# Side-chain preferences of a minibinder against a carrier domain

The binder covers a largely helical surface of a carrier domain-containing protein from Gammaproteobacteria, where exposed hydrophobic side chains lie among serines and acidic residues.

Target sequence: MCEKIIAILTTMKPEYEFAKDTELFESGLLDSFDLLVLVSEIEAQLAISIPGEGLVPENFVSPHVIGEYLKTIQG

Starting minibinder, 94 residues: SSLAEEIREDRREVRQLERVLKVIEKFVSYLKNEGPKDPEAKRSAFALARSLMRDFLREVRRVERERPRVRGKARRLRRKLLRIRRDFERAFPQ

This is the structural model for those sequences.
Amino acid sequence: MCEKIIAILTTMKPEYEFAKDTELFESGLLDSFDLLVLVSEIEAQLAISIPGEGLVPENFVSPHVIGEYLKTIQG
Amino acid sequence: SSLAEEIREDRREVRQLERVLKVIEKFVSYLKNEGPKDPEAKRSAFALARSLMRDFLREVRRVERERPRVRGKARRLRRKLLRIRRDFERAFPQ
């Protein structure tokens, strides 16, 4: 899961390097529009539906955190 | 070719905006129908929703301006977002 998130991020921002614990937003690497793009790509590429209540910053702080969150909504 | 690549880029940009708009719709719908119960979390979520809608408008206006081949589609997405924002502000006036 985390590796797939890193692949999506690398396509979005090829100028940056992403690791499992990279701070995505507090670092300034991503802005709020990038959050929308990331969510939309996760849904399209991974066939996962992220509920509206899950669109909180704490779920998207790093590729590792995103991956763990996605596991909880898949079951 | 350069033209074929530009057409593919235009199509990718619009499809991305279409998917992003659906994410915004989902988040706004959650806030309208349920939303966080904690007042501080609620305030933060509404601020986020407004920021997301503002940033989407900036991006769709850029596409409308810079990509003539898909200007009509971008304009339709902009109008749809403006309707979503109007309905949101009516439901949650500041």

All structures and binding effects described here are inferred by computation, not observed experimentally. Each design is compared with its parent, the best sequence up to that point, and only improvements are carried forward.

## Design 1: Arg19Met/Phe56Gln

With Arg19Met/Phe56Gln, the binder ends up with far worse predicted binding. In the parent, Arg19 on helix 1 forms a salt bridge with target Glu41, and Phe56 on helix 2 grazes target Phe33. The variant cannot be placed reliably on the target, so contacts cannot apportion the loss.

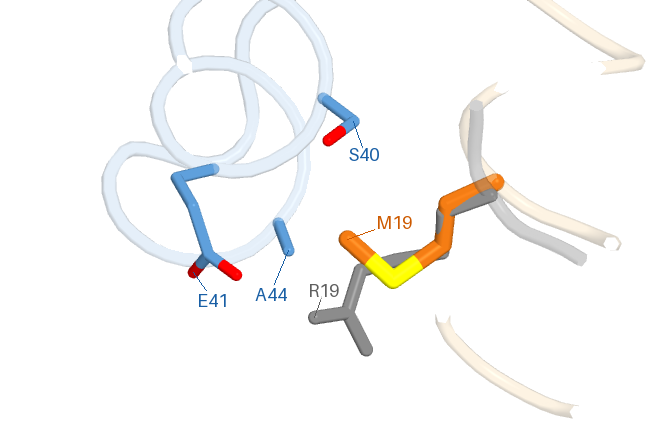
Arg19Met beside target Ser40, Glu41 and Ala44, with the old side chain gray, the new one orange and target residues blue. Dashes in these pictures mark polar contacts in a single prediction; only those that persist from model to model count as bonds in the text.

## Design 2: Phe27Asn/Leu52Met

If the binder carries Phe27Asn/Leu52Met, it is expected to bind more strongly. Asn27 still touches target Leu55 and adds a hydrogen bond to the Gly52 backbone. Met52 keeps target Leu36 and exchanges Ser32 for Leu35, plausibly a better partner for a flexible nonpolar chain. This design becomes the parent.

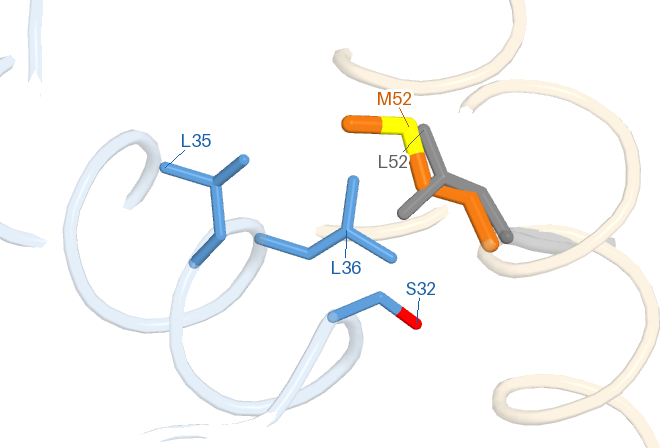
Leu52Met with target Ser32, Leu35 and Leu36.

## Design 3: Arg19Leu/Asn27Tyr

With Arg19Leu/Asn27Tyr, predicted binding holds steady. Leu19 gives up the salt bridge to target Glu41, and Tyr27 lies against target Gly52 and Leu55 without the hydrogen bond. Binder Arg15 now pairs with target Glu41, which may compensate.

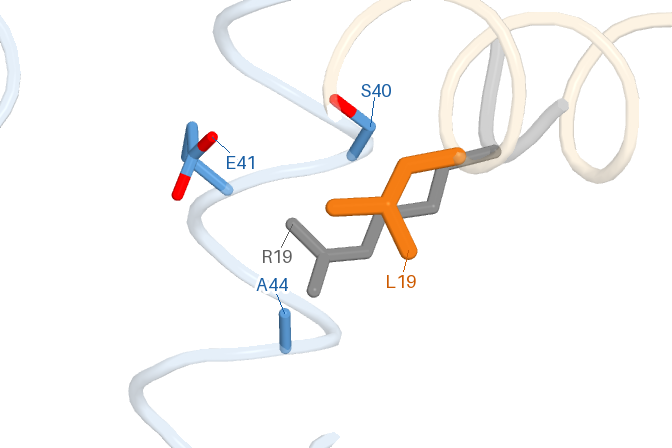
Arg19Leu with target Ser40, Glu41 and Ala44.

## Design 4: Arg19Thr/Lys26Tyr

In silico, the affinity of Arg19Thr/Lys26Tyr declines relative to the parent. Thr19 no longer reaches target Glu41. Tyr26 keeps the hydrogen bond to the target's Ile50 backbone, but its link to Glu43 changes from salt bridge to hydrogen bond. Removing both positive charges probably suits this acidic patch poorly.

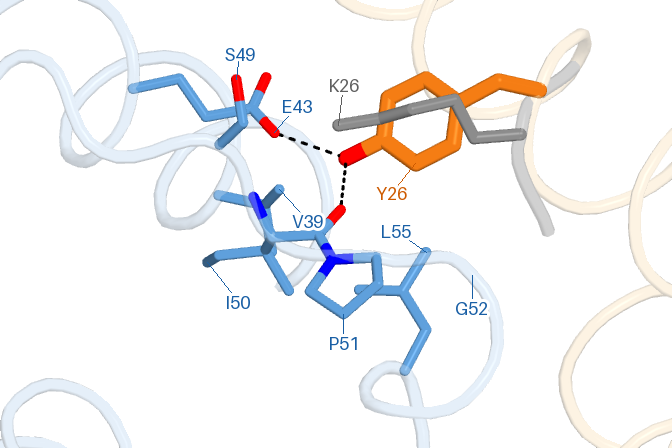
Lys26Tyr with target Glu43, Ile50, Gly52 and Leu55.

## Design 5: Tyr30Asn/Leu48Phe

Once Tyr30Asn/Leu48Phe is introduced, the modelled binder holds the target more loosely. Asn30 still meets target Gly52 and Glu53, while Phe48 on helix 2 adds target Val56 to Leu35 and Pro57. However, binder Met52 loses target Leu35 and binder Asn27 loses its hydrogen bond, suggesting disturbed packing nearby.

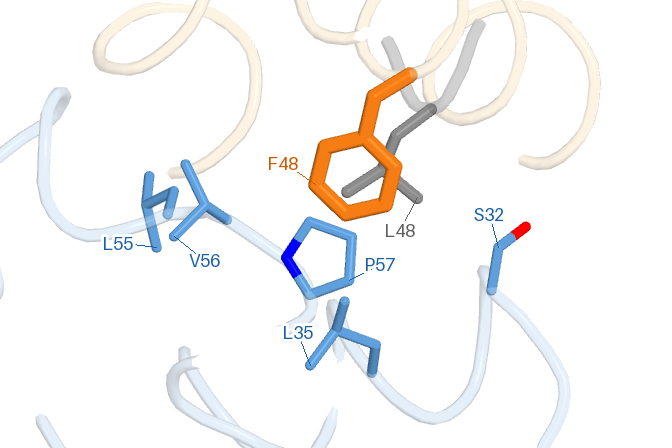
Leu48Phe with target Leu35, Val56 and Pro57.

## Design 6: Gln16Phe/Val20Tyr

As for Gln16Phe/Val20Tyr, the binder is predicted to bind about as well as before. Phe16 loses glutamine's contact with target Val37, whereas Tyr20 retains target Phe33, Leu36 and Val37 and reaches Ser40. These changes along helix 1 may cancel.

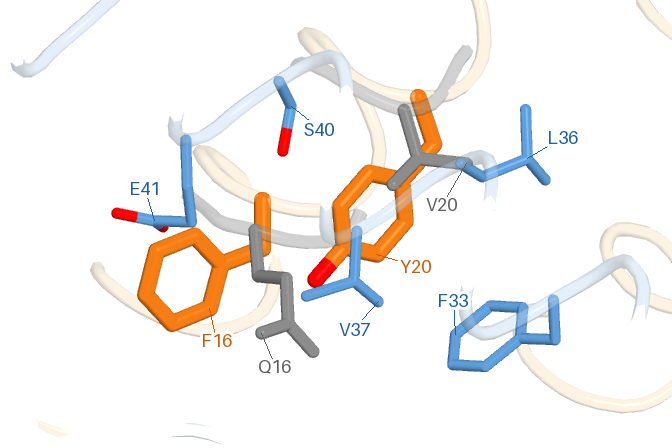
Gln16Phe and Val20Tyr with target Phe33, Leu36, Val37, Ser40 and Glu41.

## Design 7: Val20Trp/Leu48Met

Given Val20Trp/Leu48Met, the binder is expected to bind less strongly. Trp20 touches the same target residues as valine, and Met48 adds target Leu55 and Val56. Binder Gln16, Leu17 and Ser51 lose contacts with target Val37, Phe33 and Ser32, respectively, perhaps because the longer side chains shift the helices.

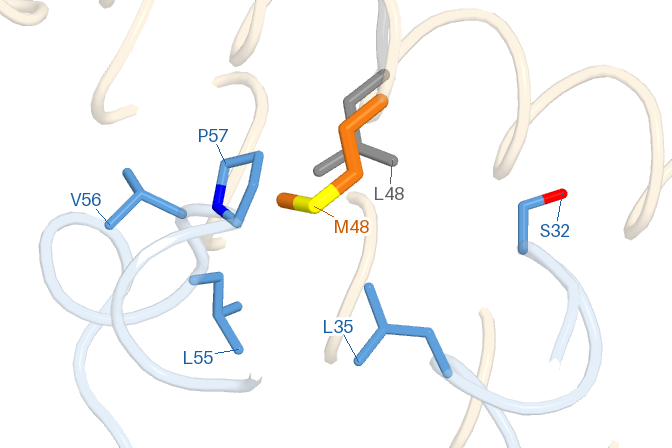
Leu48Met with target Leu35, Leu55, Val56 and Pro57.

## Design 8: Gln16Leu/Arg19Met

With Gln16Leu/Arg19Met, computed binding weakens. Leu16 preserves the contact with target Val37, while Met19 keeps target Ser40 but loses Ala44 and the Glu41 salt bridge. Unlike in design 3, no new contact appears in exchange, which may explain the decline.

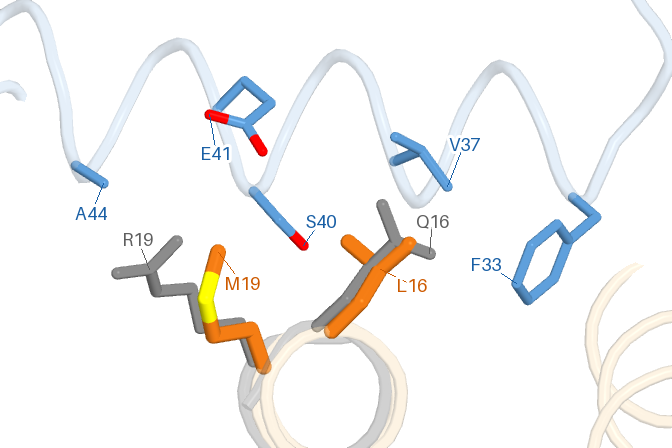
Gln16Leu and Arg19Met with target Val37, Ser40, Glu41 and Ala44.

## Design 9: Met52Ile/Asp55Val

The computed affinity of Met52Ile/Asp55Val falls far below the parent's. Ile52 keeps target Leu36 but loses Leu35. Val55 removes a like-charge pairing with target Asp31, yet the hydrogen bonds from binder positions 55 and 51 to target Ser32 both disappear. The lost packing and polar contacts appear to outweigh any relief from repulsion.

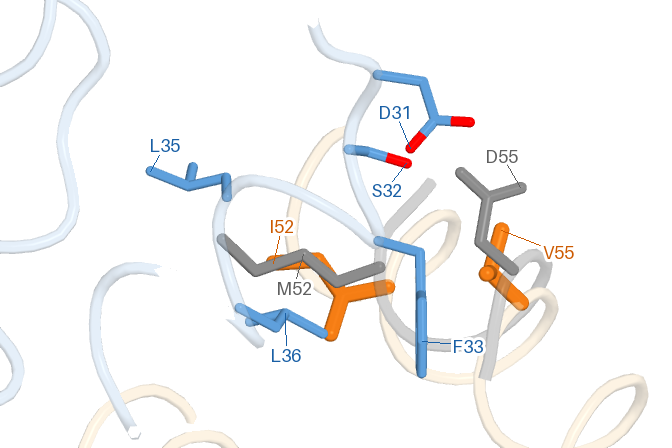
Met52Ile and Asp55Val with target Asp31, Ser32, Phe33, Leu35 and Leu36.

## Design 10: Asn27Phe/Glu59Val

Once Asn27Phe/Glu59Val is introduced, the binder is predicted to bind more tightly. Phe27 forgoes the hydrogen bond to target Gly52 and rests on Leu55, while Val59, like the glutamate it replaces, meets target Phe33. Both hydrophobic partners now face nonpolar side chains, which are probably easier to bury. This design becomes the parent.

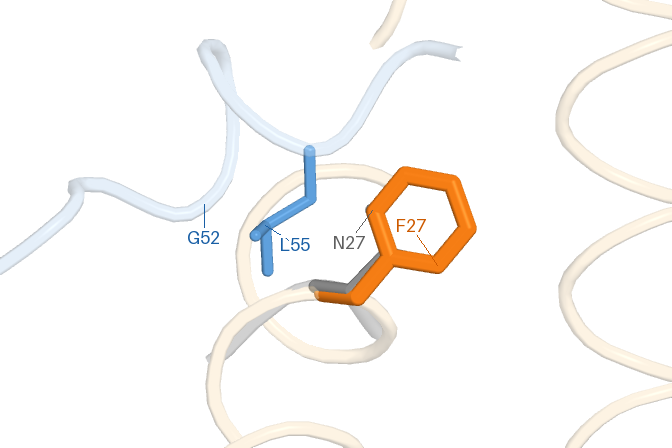
Asn27Phe with target Gly52 and Leu55.

## Design 11: Ile24Val/Met52Ala

For Ile24Val/Met52Ala, predicted binding ends up about the same. Both smaller side chains still reach target Leu36, and Ala52 also meets target Ser32. Binder Val23 loses some packing, possibly offset as binder Leu48 and Phe56 settle against target Leu35 and Phe33, respectively.

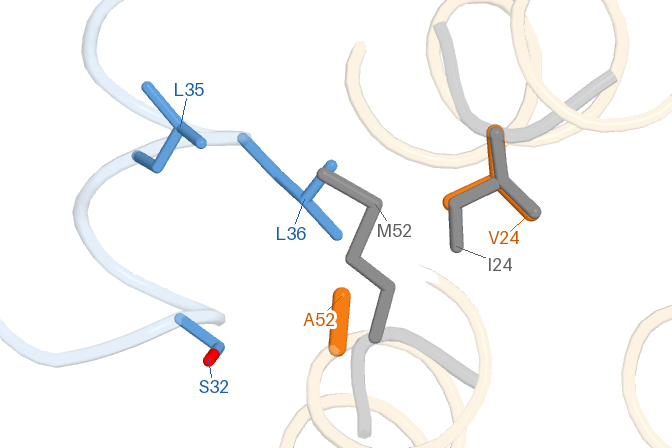
Ile24Val and Met52Ala with target Ser32, Leu35 and Leu36.

## Design 12: Tyr30Ile/Phe56Val

If the binder carries Tyr30Ile/Phe56Val, it is expected to bind far less strongly. Ile30 retains target Gly52 and Glu53, and Val56 contacts target Phe33, which Phe56 only brushes. Binder Val23 and Asp55 lose target Leu55 and Phe33, respectively, but these modest changes do not explain so large a drop.

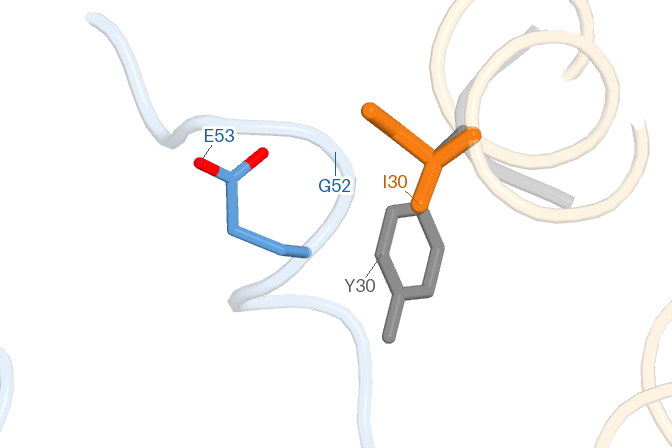
Tyr30Ile with target Gly52 and Glu53.

## Design 13: Val20Ala/Phe27His

With Val20Ala/Phe27His, modelled binding is essentially unchanged. Ala20 releases target Val37 but keeps Leu36, and His27 takes over the ring contact with target Leu55. The contact between binder position 20 and target Val37 thus seems dispensable.

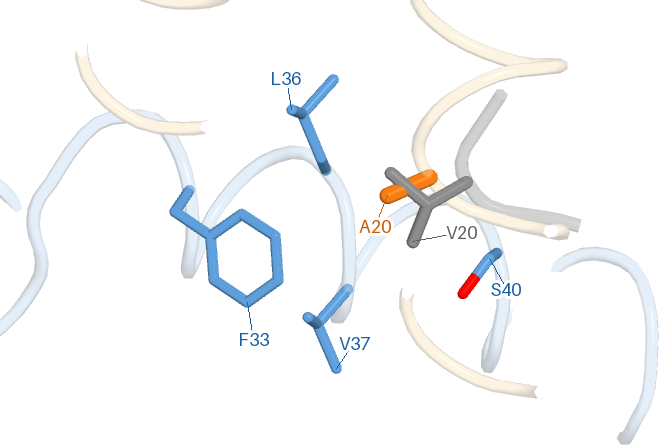
Val20Ala with target Phe33, Leu36 and Val37.

## Design 14: Val23Thr/Phe27Tyr

In silico, Val23Thr/Phe27Tyr has lower affinity than the parent. Thr23 keeps target Leu36 and Val39 but loses Ser40 and Leu55, while Tyr27 adds target Gly52. A hydroxyl in the hydrophobic surroundings of position 23 is a plausible cost, although neither mutation is tested alone.

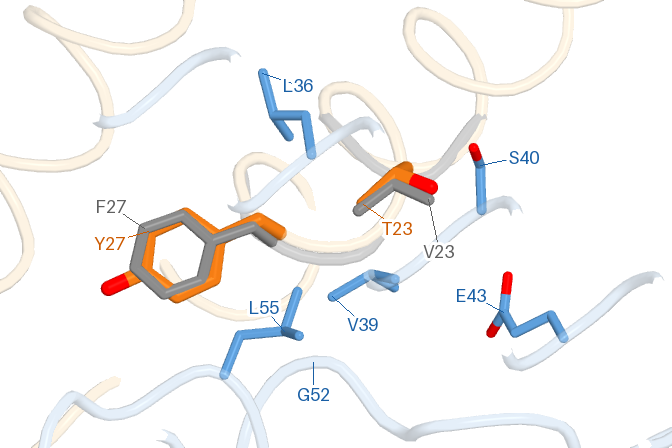
Val23Thr and Phe27Tyr with target Leu36, Val39, Ser40, Gly52 and Leu55.

## Design 15: Lys42Arg/Val59Glu

Once Lys42Arg/Val59Glu is introduced, the binder is predicted to bind as before. Binder position 42 makes no persistent target contact with either side chain, and Glu59, like valine, touches target Phe33. This tolerated reversal suggests that Phe27 matters more than Val59 in design 10.

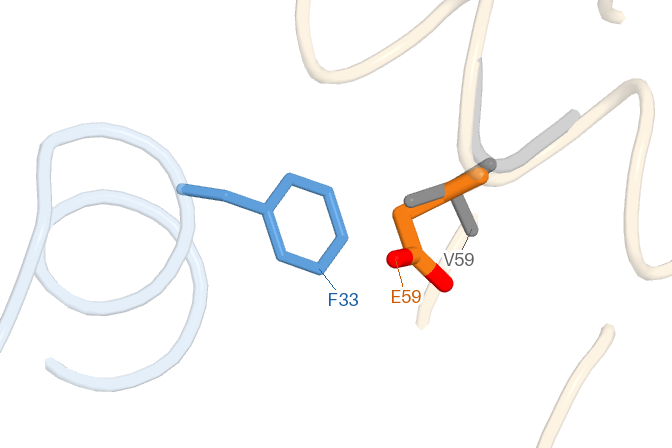
Val59Glu with target Phe33.

## Design 16: Lys26Thr/Met52Ile

As for Lys26Thr/Met52Ile, predicted binding ends up worse. Short, neutral Thr26 loses both the salt bridge to target Glu43 and the hydrogen bond to the Ile50 backbone. Ile52 keeps target Leu36 and adds Ser32, but binder Val23 and Leu48 lose packing. Either mutation could be responsible.

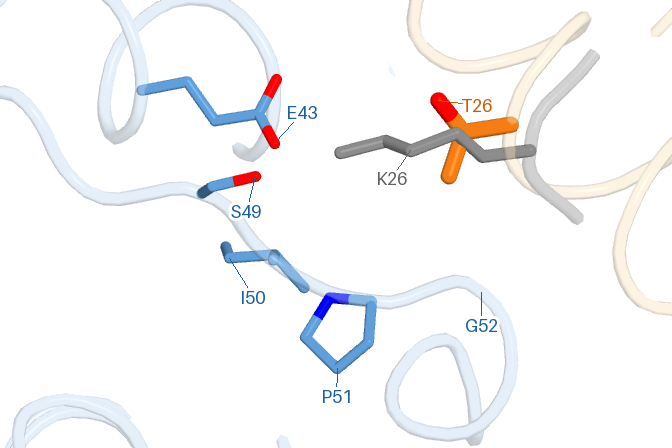
Lys26Thr with target Glu43, Ile50, Pro51 and Gly52.

## Design 17: Arg19Gly/Val20Ala

Given Arg19Gly/Val20Ala, the binder is expected to bind more strongly. Gly19 gives up target Glu41 and Ala44, and Ala20 trades target Val37 for Phe33 while keeping Leu36. Binder Phe27 gains target Gly52, and binder Ser51 and Met52 form backbone hydrogen bonds to target Ser32. The smaller residues may let the helices sit closer. Both mutations are retained.

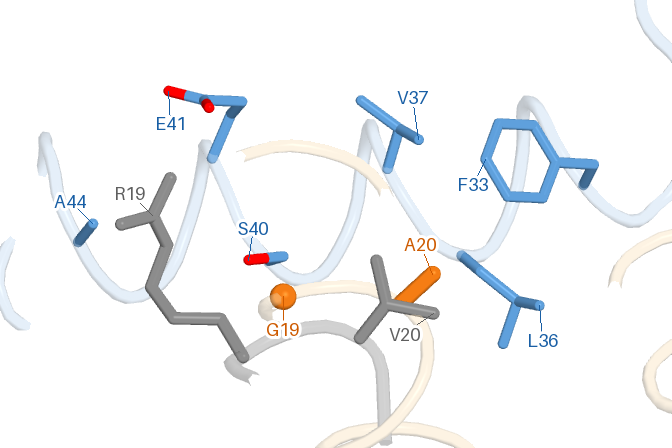
Arg19Gly and Val20Ala with target Phe33, Leu36, Val37, Glu41 and Ala44.

## The resulting binder

Design 17 is the best overall, with a confidently modelled interface and far better predicted binding than the starting sequence. Its net mutations are Arg19Gly/Val20Ala/Leu52Met/Glu59Val.

Final sequence: SSLAEEIREDRREVRQLEGALKVIEKFVSYLKNEGPKDPEAKRSAFALARSMMRDFLRVVRRVERERPRVRGKARRLRRKLLRIRRDFERAFPQ

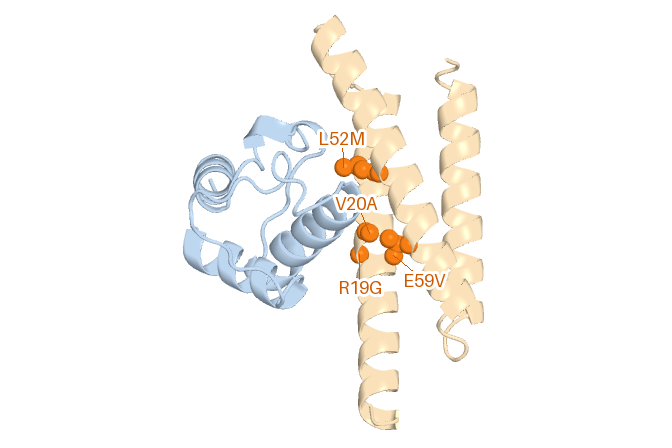
The final complex, with the target pale blue, the binder pale orange and side chains that differ from the start as orange spheres.

## What the predictions favor

Because mutations come in pairs, preferences at single positions are inferences. The predictions favor nonpolar coverage of the target's hydrophobic face: binder Ala20, Val23, Ile24 and Met52 surround target Leu36, binder Leu48 meets target Leu35, and binder Phe27 covers target Leu55. Binder Leu17, Phe56 and Val59 gather around target Phe33, although position 59 also accepts glutamate.

The favored polar contacts are a long, positive side chain at binder position 26, reaching target Glu43 and the Ile50 backbone, and hydrogen bonds from binder Ser51 and Asp55 to target Ser32. The salt bridge to target Glu41 is expendable when binder positions 19 and 20 are both small.

On the binder, the predictions argue against threonine at 23, isoleucine at 52, and phenylalanine or methionine at 48. The largest predicted losses accompany pairs that replace Asp55 or Phe56, so both are best preserved, as is Tyr30, which is replaced only in designs with weaker predicted binding.